Mutating a minibinder against a Microbacterium ANTAR domain-containing protein

The target is an ANTAR domain-containing protein from Microbacterium.

Target sequence: MTSDRAQTIDHHHDPSDRSERQSTCIRLAQARLAAFVESTADDVDETSDAAVTALRSAVSSGADLDRISAELEVSTGAIQAIVDGSVPLRSLHPDDRLRPRT

Starting minibinder: PSAAELRRRFYELFRELLPESMSPSAIYFLAAVAYHEFAERYSPARMVRGLERVLRRHGKRMSPIEAFRLLERELAAA

The two are predicted to dock like this:
């Protein structure tokens, strides 16, 4: 009843609970990317960092890259490049003035 | 045409393939993502011509992922 449930991590191994956490992580990544896309010079660094962190969390949640790709409408290659840091997310900002160039 | 002009033209063509209901900022973000992905393998001029062919053959109102896949197919066919 009490102590067994309190210390178990069965929530993470339960297929429906894991699927719900994965969906939550993907929705958060969507929201943070939307905030980044709509950001201004004052907050583009903050929104960029938050979006990368949220995308990493979605990948770490165990969701398949193909699923994340389909829900975000971003290729699996781009997701990996952003998560790995090989393509800085800020370099993909829709406003040329907010991209990292001197 | 300069690389910057070709990039802007790529973004405009990519936008033409997508539903008008999508926000412009979301479209330009997705266009930038696609551009970076293909630019590793293809010249900007070839990418623009590929999008022109996709638009001509398939028209408009496709999802961003479908647009990406159709362009990938056009570029690989050469």
């Amino acid at each position: 009843m009490t102590s067994d449930r309190a210390q178990t991590i069965d929530h993470h191994h339960d297929p429906s609970d894991r699927s719900e956490r994965q969906s939550t992580c993907i929705r958060l990544a969507q929201a943070r990317l939307a905030a980044f896309v709509e950001s201004t010079a004052d907050d583009v660094d903050e929104t960029s960092d938050a979006a990368v962190t949220a995308l990493r969390s979605a990948v770490s949640s165990g969701a398949d890259l193909d699923r994340i790709s389909a829900e975000l409408e971003v290729s699996t290659g781009a997701i990996q490049a952003i998560v790995d840091g090989s393509v800085p997310l800020r370099s993909l900002h829709p406003d040329d003035r907010l991209r990292p160039r001197t | 045409p300069s690389a910057a002009e070709l990039r802007r033209r790529f973004y405009e063509l990519f936008r033409e393939l997508l539903p008008e209901s999508m926000s412009p900022s979301a479209i330009y973000f997705l266009a930038a993502v696609a551009y970076h992905e293909f630019a590793e393998r293809y010249s900007p001029a070839r990418m623009v011509r590929g999008l022109e062919r996709v638009l001509r053959r398939h028209g408009k109102r496709m999802s961003p992922i479908e647009a990406f896949r159709l362009l990938e197919r056009e570029l690989a066919a050469a």

Every structure and outcome here reflects a computed view of the interface, and none is a laboratory measurement.

The first candidate, F29V, scores far below the starting design, which serves as the baseline. F29 sits on the binder's second helix and rests against a hydrophobic patch formed by the target's F36, V37, L89, L92 and P94. With valine there, the binder has no reliable predicted placement. Valine is hydrophobic too, but it probably covers too little of the surface that the ring spans.

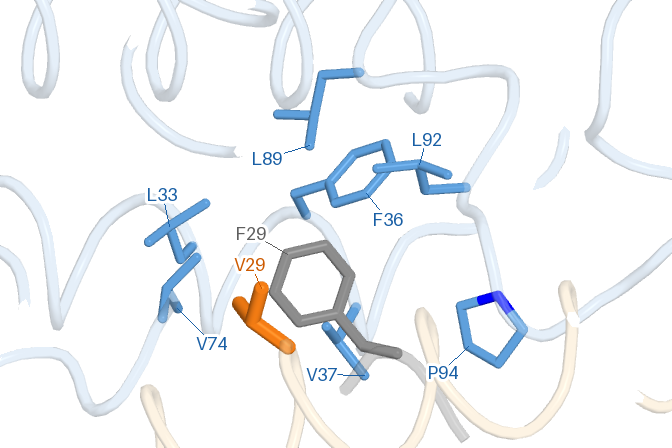
F29V beside target residues including F36, V37, L89, L92 and P94, with the old side chain in gray, the new one in orange and the target's residues in blue. The close-ups each come from a single predicted structure, whose polar contacts are dashed; the description keeps to bonds found in a majority of the models.

F29L/I65N also comes out far behind in the prediction. Leucine replaces the ring on the hydrophobic patch, while polar asparagine replaces an isoleucine on the binder's fourth helix that leans on the target's E73. The complex is too uncertain to show new contacts, and either mutation could be responsible.

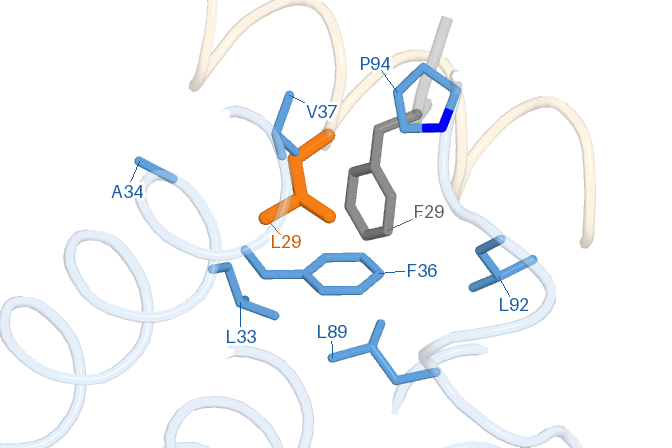
F29L with the target's L33, F36, V37, L89, L92 and P94.

R7M/H36S brings a large predicted loss. R7, on the binder's first helix, lies near the target's R99, so methionine should relieve a pairing of positive charges. On the second helix, though, serine is much smaller than H36, which touches the target's L92. Losing that contact might outweigh any relief, but the mutations come together and give no dependable structure to check.

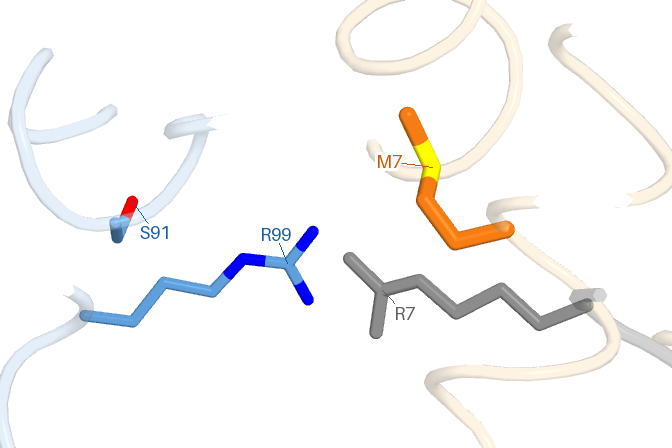
R7M near the target's S91 and R99.

E37N is predicted to be very damaging. From the binder's second helix, E37 hydrogen bonds to the target's S75 and to the backbone of its A78, near the start of a helix. Exposed backbone NH groups often make such places welcoming to a negative charge. Asparagine is neutral, which may be why the binder no longer finds a convincing position.

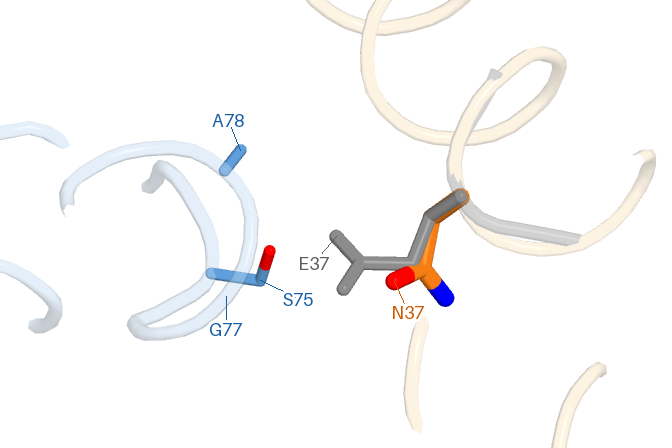
E37N overlaid on the baseline's pose, with the target's S75, G77 and A78.

S25L scores far below the baseline. The binder's S25, early in the second helix, sits against the target's P94. Leucine might seem a natural partner for a proline ring, yet the prediction fails to settle on a docked arrangement. The contacts do not explain why.

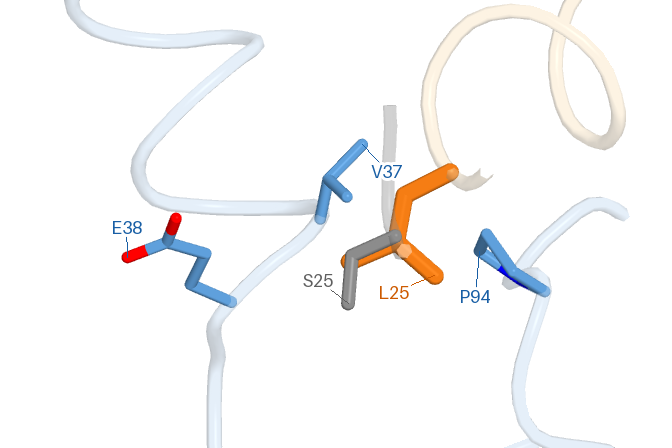
S25L alongside the target's V37, E38 and P94.

With F29Y/A32E, the predicted loss is again large. Tyrosine adds a hydroxyl to the ring on the hydrophobic patch, and glutamate replaces a small alanine, one helical turn along, that touches the target's L92. No trustworthy placement emerges. Both mutations bring polar groups to a greasy surface, a plausible cost that cannot be divided between them.

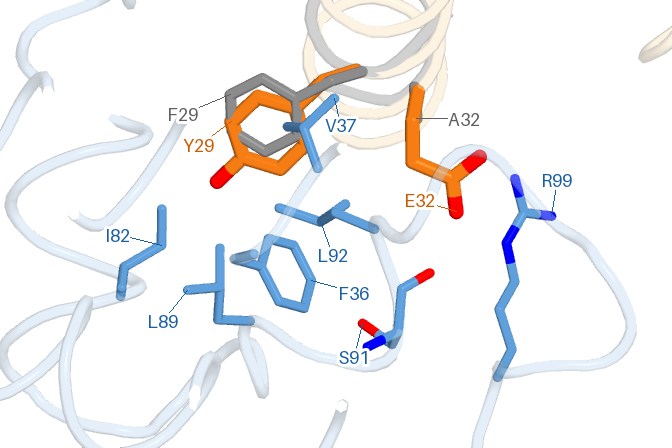
F29Y/A32E overlaid on the baseline's pose, with target residues including F36, V37, L89, L92 and R99.

E37R falls far behind in the prediction. It exchanges the binder's acidic partner for the target's S75 and A78 for a long, positive side chain, and the docking becomes uncertain. Arginine donates hydrogen bonds where glutamate accepts them. Taken with E37N, this suggests that the site prefers a carboxylate.

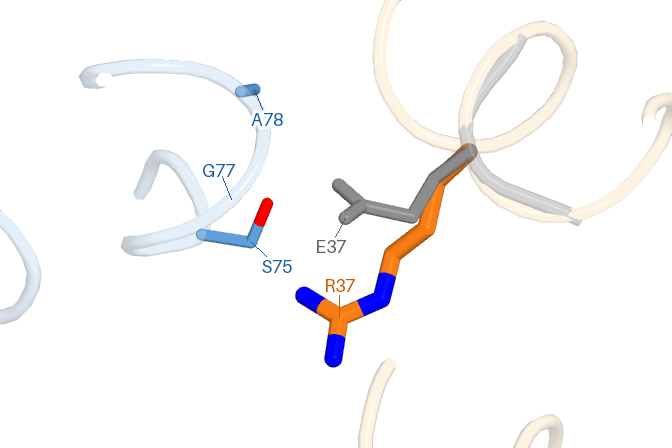
E37R superimposed on the baseline's pose, next to the target's S75, G77 and A78.

F29I is predicted to do severe damage. Isoleucine offers more bulk than valine to the target's patch around F36 and L92, but it likewise leaves the binder without a clear position. Hydrophobicity alone seems insufficient here, and the reach and flat face of phenylalanine probably matter.

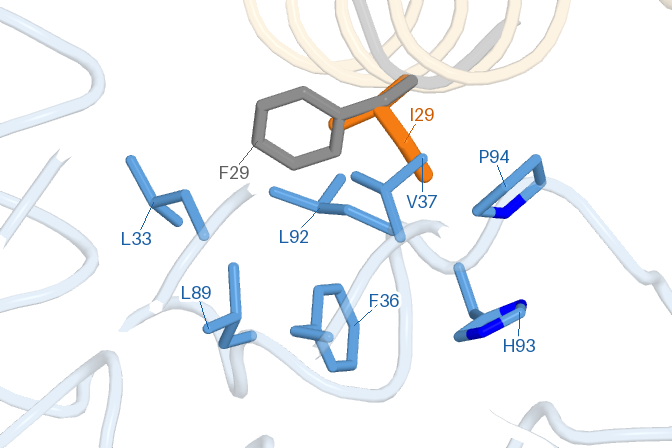
F29I overlaid on the baseline's pose, among target residues including F36, V37, L89, L92 and P94.

I65R scores below the baseline, though less drastically than the earlier candidates. The binder's I65 lies against the target's E73, so arginine could in principle form a salt bridge. The modelled complex is too unreliable to support one. A compact nonpolar side chain may simply fit better against the carbon atoms of that glutamate.

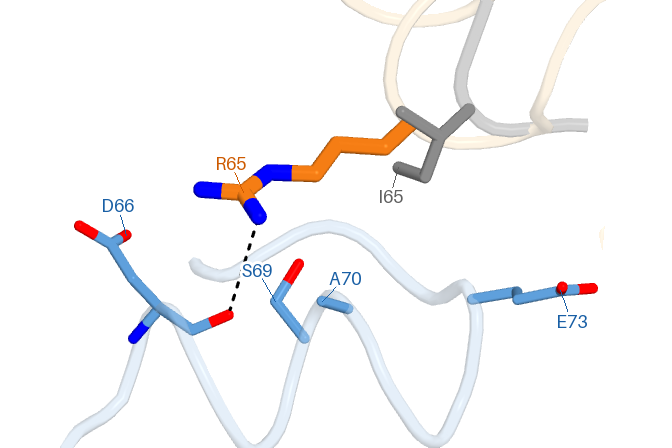
I65R with the target's D66, S69, A70 and E73.

L30F delivers a large predicted gain. On the binder's second helix, L30 only grazes the target's E73 and V74, whereas phenylalanine settles against E73. Its neighbors engage more too: the binder's F29 now reaches the target's L33 and V74, and its S25 meets the target's V37. The larger ring appears to fill a loose spot and help seat the helix. L30F is carried forward as the new baseline.

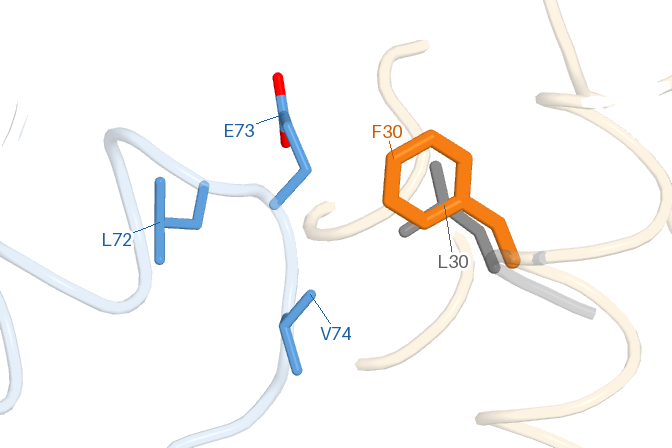
L30F beside the target's L72, E73 and V74.

R7E/F30K scores far below this new baseline. The binder's E7 trades an unfavorable closeness to the target's R99 for a salt bridge with its R97, and K30 hydrogen bonds to the target backbone at L72 and E73. But the ring's packing is gone, and although a little new packing appears elsewhere, the binder's F29 loses the target's V74, A32 loses L92, and I65 loses a backbone hydrogen bond to E73. Removing the ring is the likelier cause, given L30F, but this pair cannot establish it.

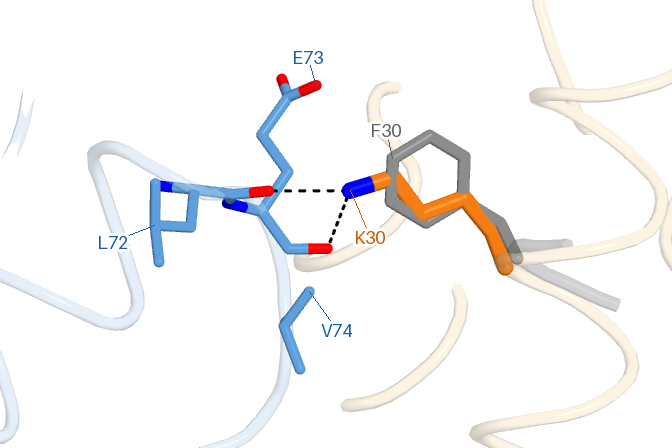
F30K with the target's L72, E73 and V74.

A32F comes out far behind in the prediction. Alanine fits against the target's L92, while phenylalanine finds no consistent partner and the whole binder shifts. Its S25 leaves the target's V37 and P94, and its H36 leaves the target's V87. There is apparently too little room at this position for a ring.

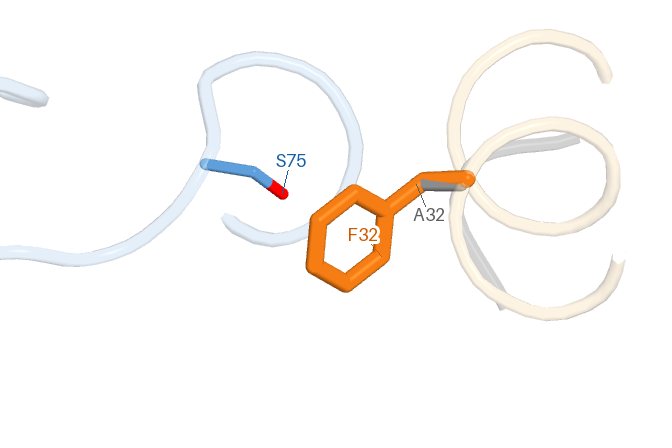
A32F and the target's S75, with the earlier binder laid onto the candidate's pose.

Y28R/E37D is predicted to be advantageous. On the binder's second helix, Y28 rests on the target's P94. Arginine keeps that contact and adds a hydrogen bond to the P94 backbone and a salt bridge with the target's D96, though it also comes near the positive R99. The binder's D37 retains the hydrogen bonds to the target's S75 and A78, consistent with a need for a carboxylate. Some packing is lost, including contacts with the target's A78 and L33. The new arginine interactions are a plausible source of the gain, but neither mutation is tested alone. Both join L30F in the baseline.

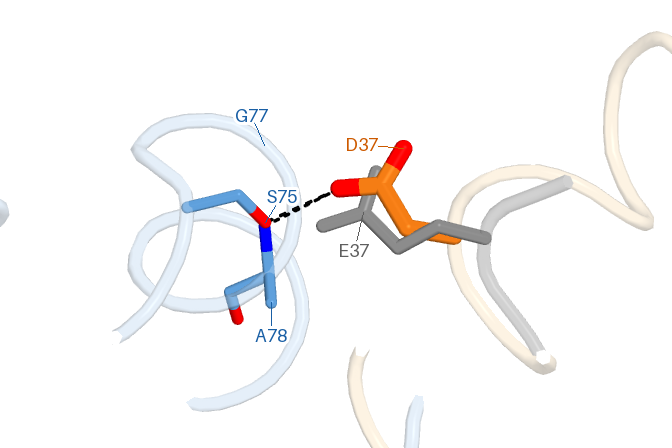
E37D next to the target's S75, G77 and A78.

P64I/F68Y, both on the binder's fourth helix, produces a large predicted loss. Isoleucine still contacts the target's E73 as proline did, but tyrosine only brushes the target's S75, where phenylalanine sat snugly. The binder's S63 and the backbone of its I65 lose their hydrogen bonds to E73, and its H36 parts from the target's L92. This helix may sit less well without the rigid proline, with the added hydroxyl, or both.

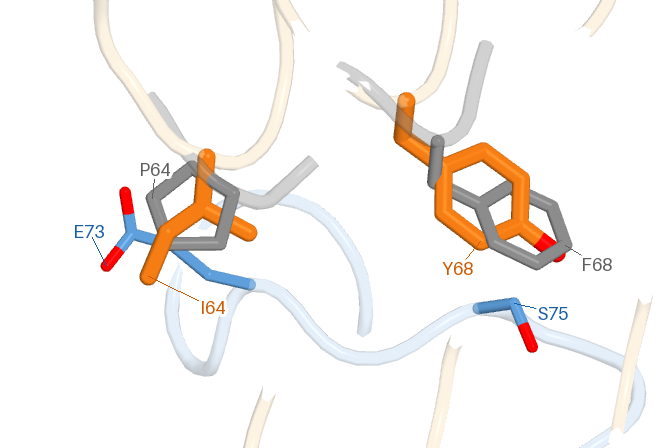
P64I/F68Y with the target's E73 and S75.

A32V/S63K is predicted to be tolerated, scoring about level with the baseline. Valine keeps alanine's contact with the target's L92 and also reaches its R99, so modest growth seems to fit. In a binder loop, K63 lies against the target's E73 in place of serine's hydrogen bond. Elsewhere the binder's V33 gains the target's L92, while its Y11 loses a hydrogen bond to R99, among other exchanges that appear to cancel. Neither mutation is kept.

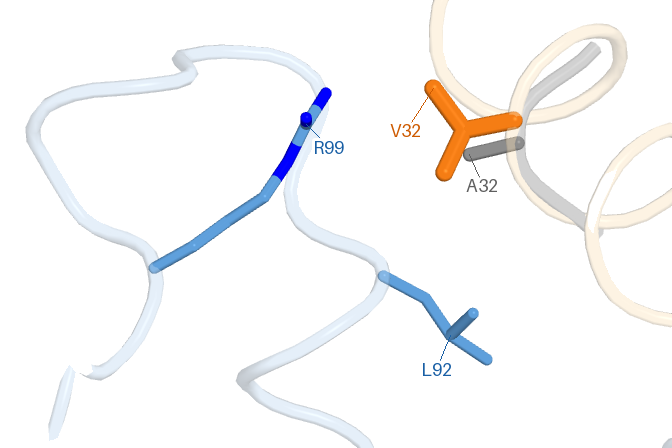
A32V beside the target's L92 and R99.

R7Q/I65L leaves the prediction essentially unchanged. Glutamine removes a positive charge near the target's R99 but makes no lasting contact itself. Leucine preserves the packing on the target's E73, without the backbone hydrogen bond. The binder's Y11 also loses R99, and its F29 loses the target's V74. Any benefit from easing the repulsion may be small or offset, and the baseline stays.

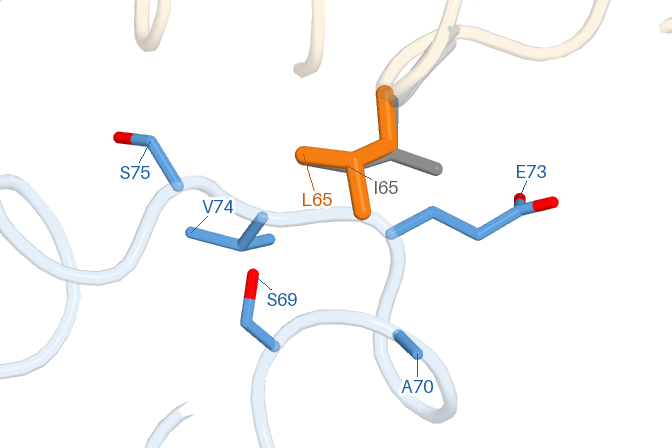
I65L among the target's S69, A70, E73, V74 and S75.

F68I scores below the baseline. The binder's F68 lies against the target's S75, whereas isoleucine loses that contact and just skims the target's E73. The binder's Y11 and F29 lose the same contacts as in the tolerated R7Q/I65L, which points to the missing ring as the more likely cause.

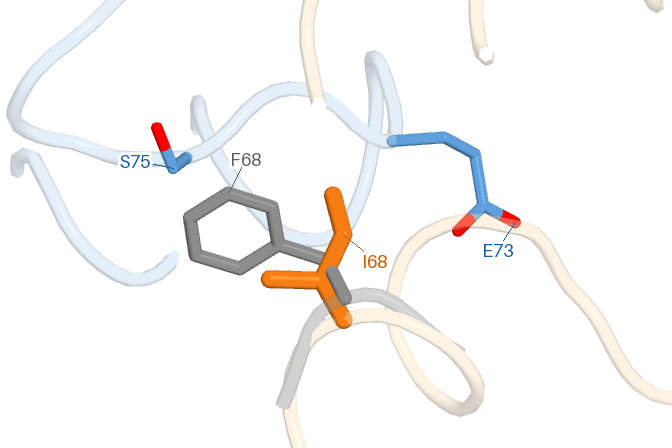
F68I near the target's E73 and S75.

S25R comes out about even in the prediction and is not carried forward. Serine touches the target's P94. Arginine keeps this, lies along the target's V37 and E38, forms a salt bridge with E38, and hydrogen bonds to the backbone of V37 and S39. In exchange, the binder's S23 and Y11 lose their hydrogen bonds to the target's E38 and R99, and its F29 loses V74. A better connected side chain need not improve the whole interface. Since arginine fits, size alone cannot explain the result for S25L.

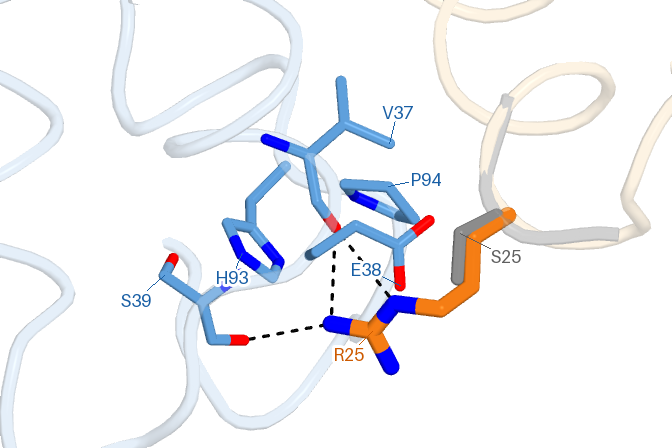
S25R with the target's V37, E38, S39, H93 and P94.

The best design overall is L30F/Y28R/E37D, which scores far above the start and has a confidently predicted interface.

Final sequence: PSAAELRRRFYELFRELLPESMSPSAIRFFAAVAYHDFAERYSPARMVRGLERVLRRHGKRMSPIEAFRLLERELAAA

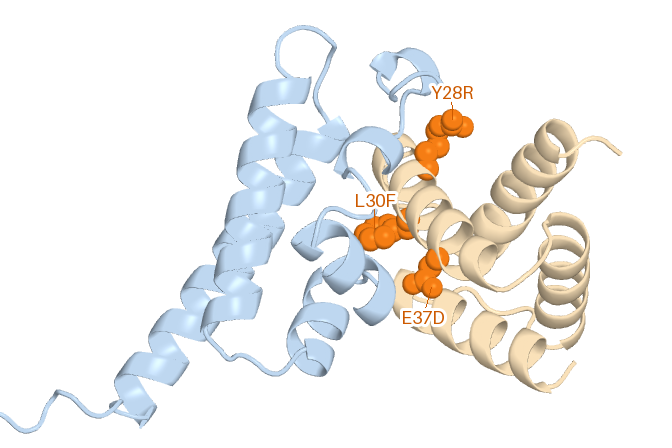
The whole final complex, with the target in pale blue, the binder in pale orange and the side chains that differ from the start as orange spheres.

The predictions favor a binder whose second helix carries most of the interface. They prefer phenylalanine at binder position 29, on the target's patch around F36, V37, L92 and P94, and another at 30, against the target's E73. Position 37 does best with an acid facing the target's S75 and A78 backbone. Arginine at 28, reaching the target's P94 and D96, is favored in combination with aspartate at 37. Position 32 suits a small nonpolar residue against the target's L92, and the binder's nearby H36 is worth retaining, though it is only changed as part of a pair.

The binder's fourth helix adds support at the target's E73 and S75. There the predictions favor phenylalanine at 68, isoleucine or leucine at 65 and, less certainly, proline at 64. They argue against aliphatic replacements at 29, isoleucine at 68, a ring at 32, asparagine or arginine at 37, leucine at 25 and arginine at 65. Extra hydrogen bonds and salt bridges bring no automatic gain, and every candidate that matches or beats its baseline keeps that baseline's interface phenylalanines and an acid at 37.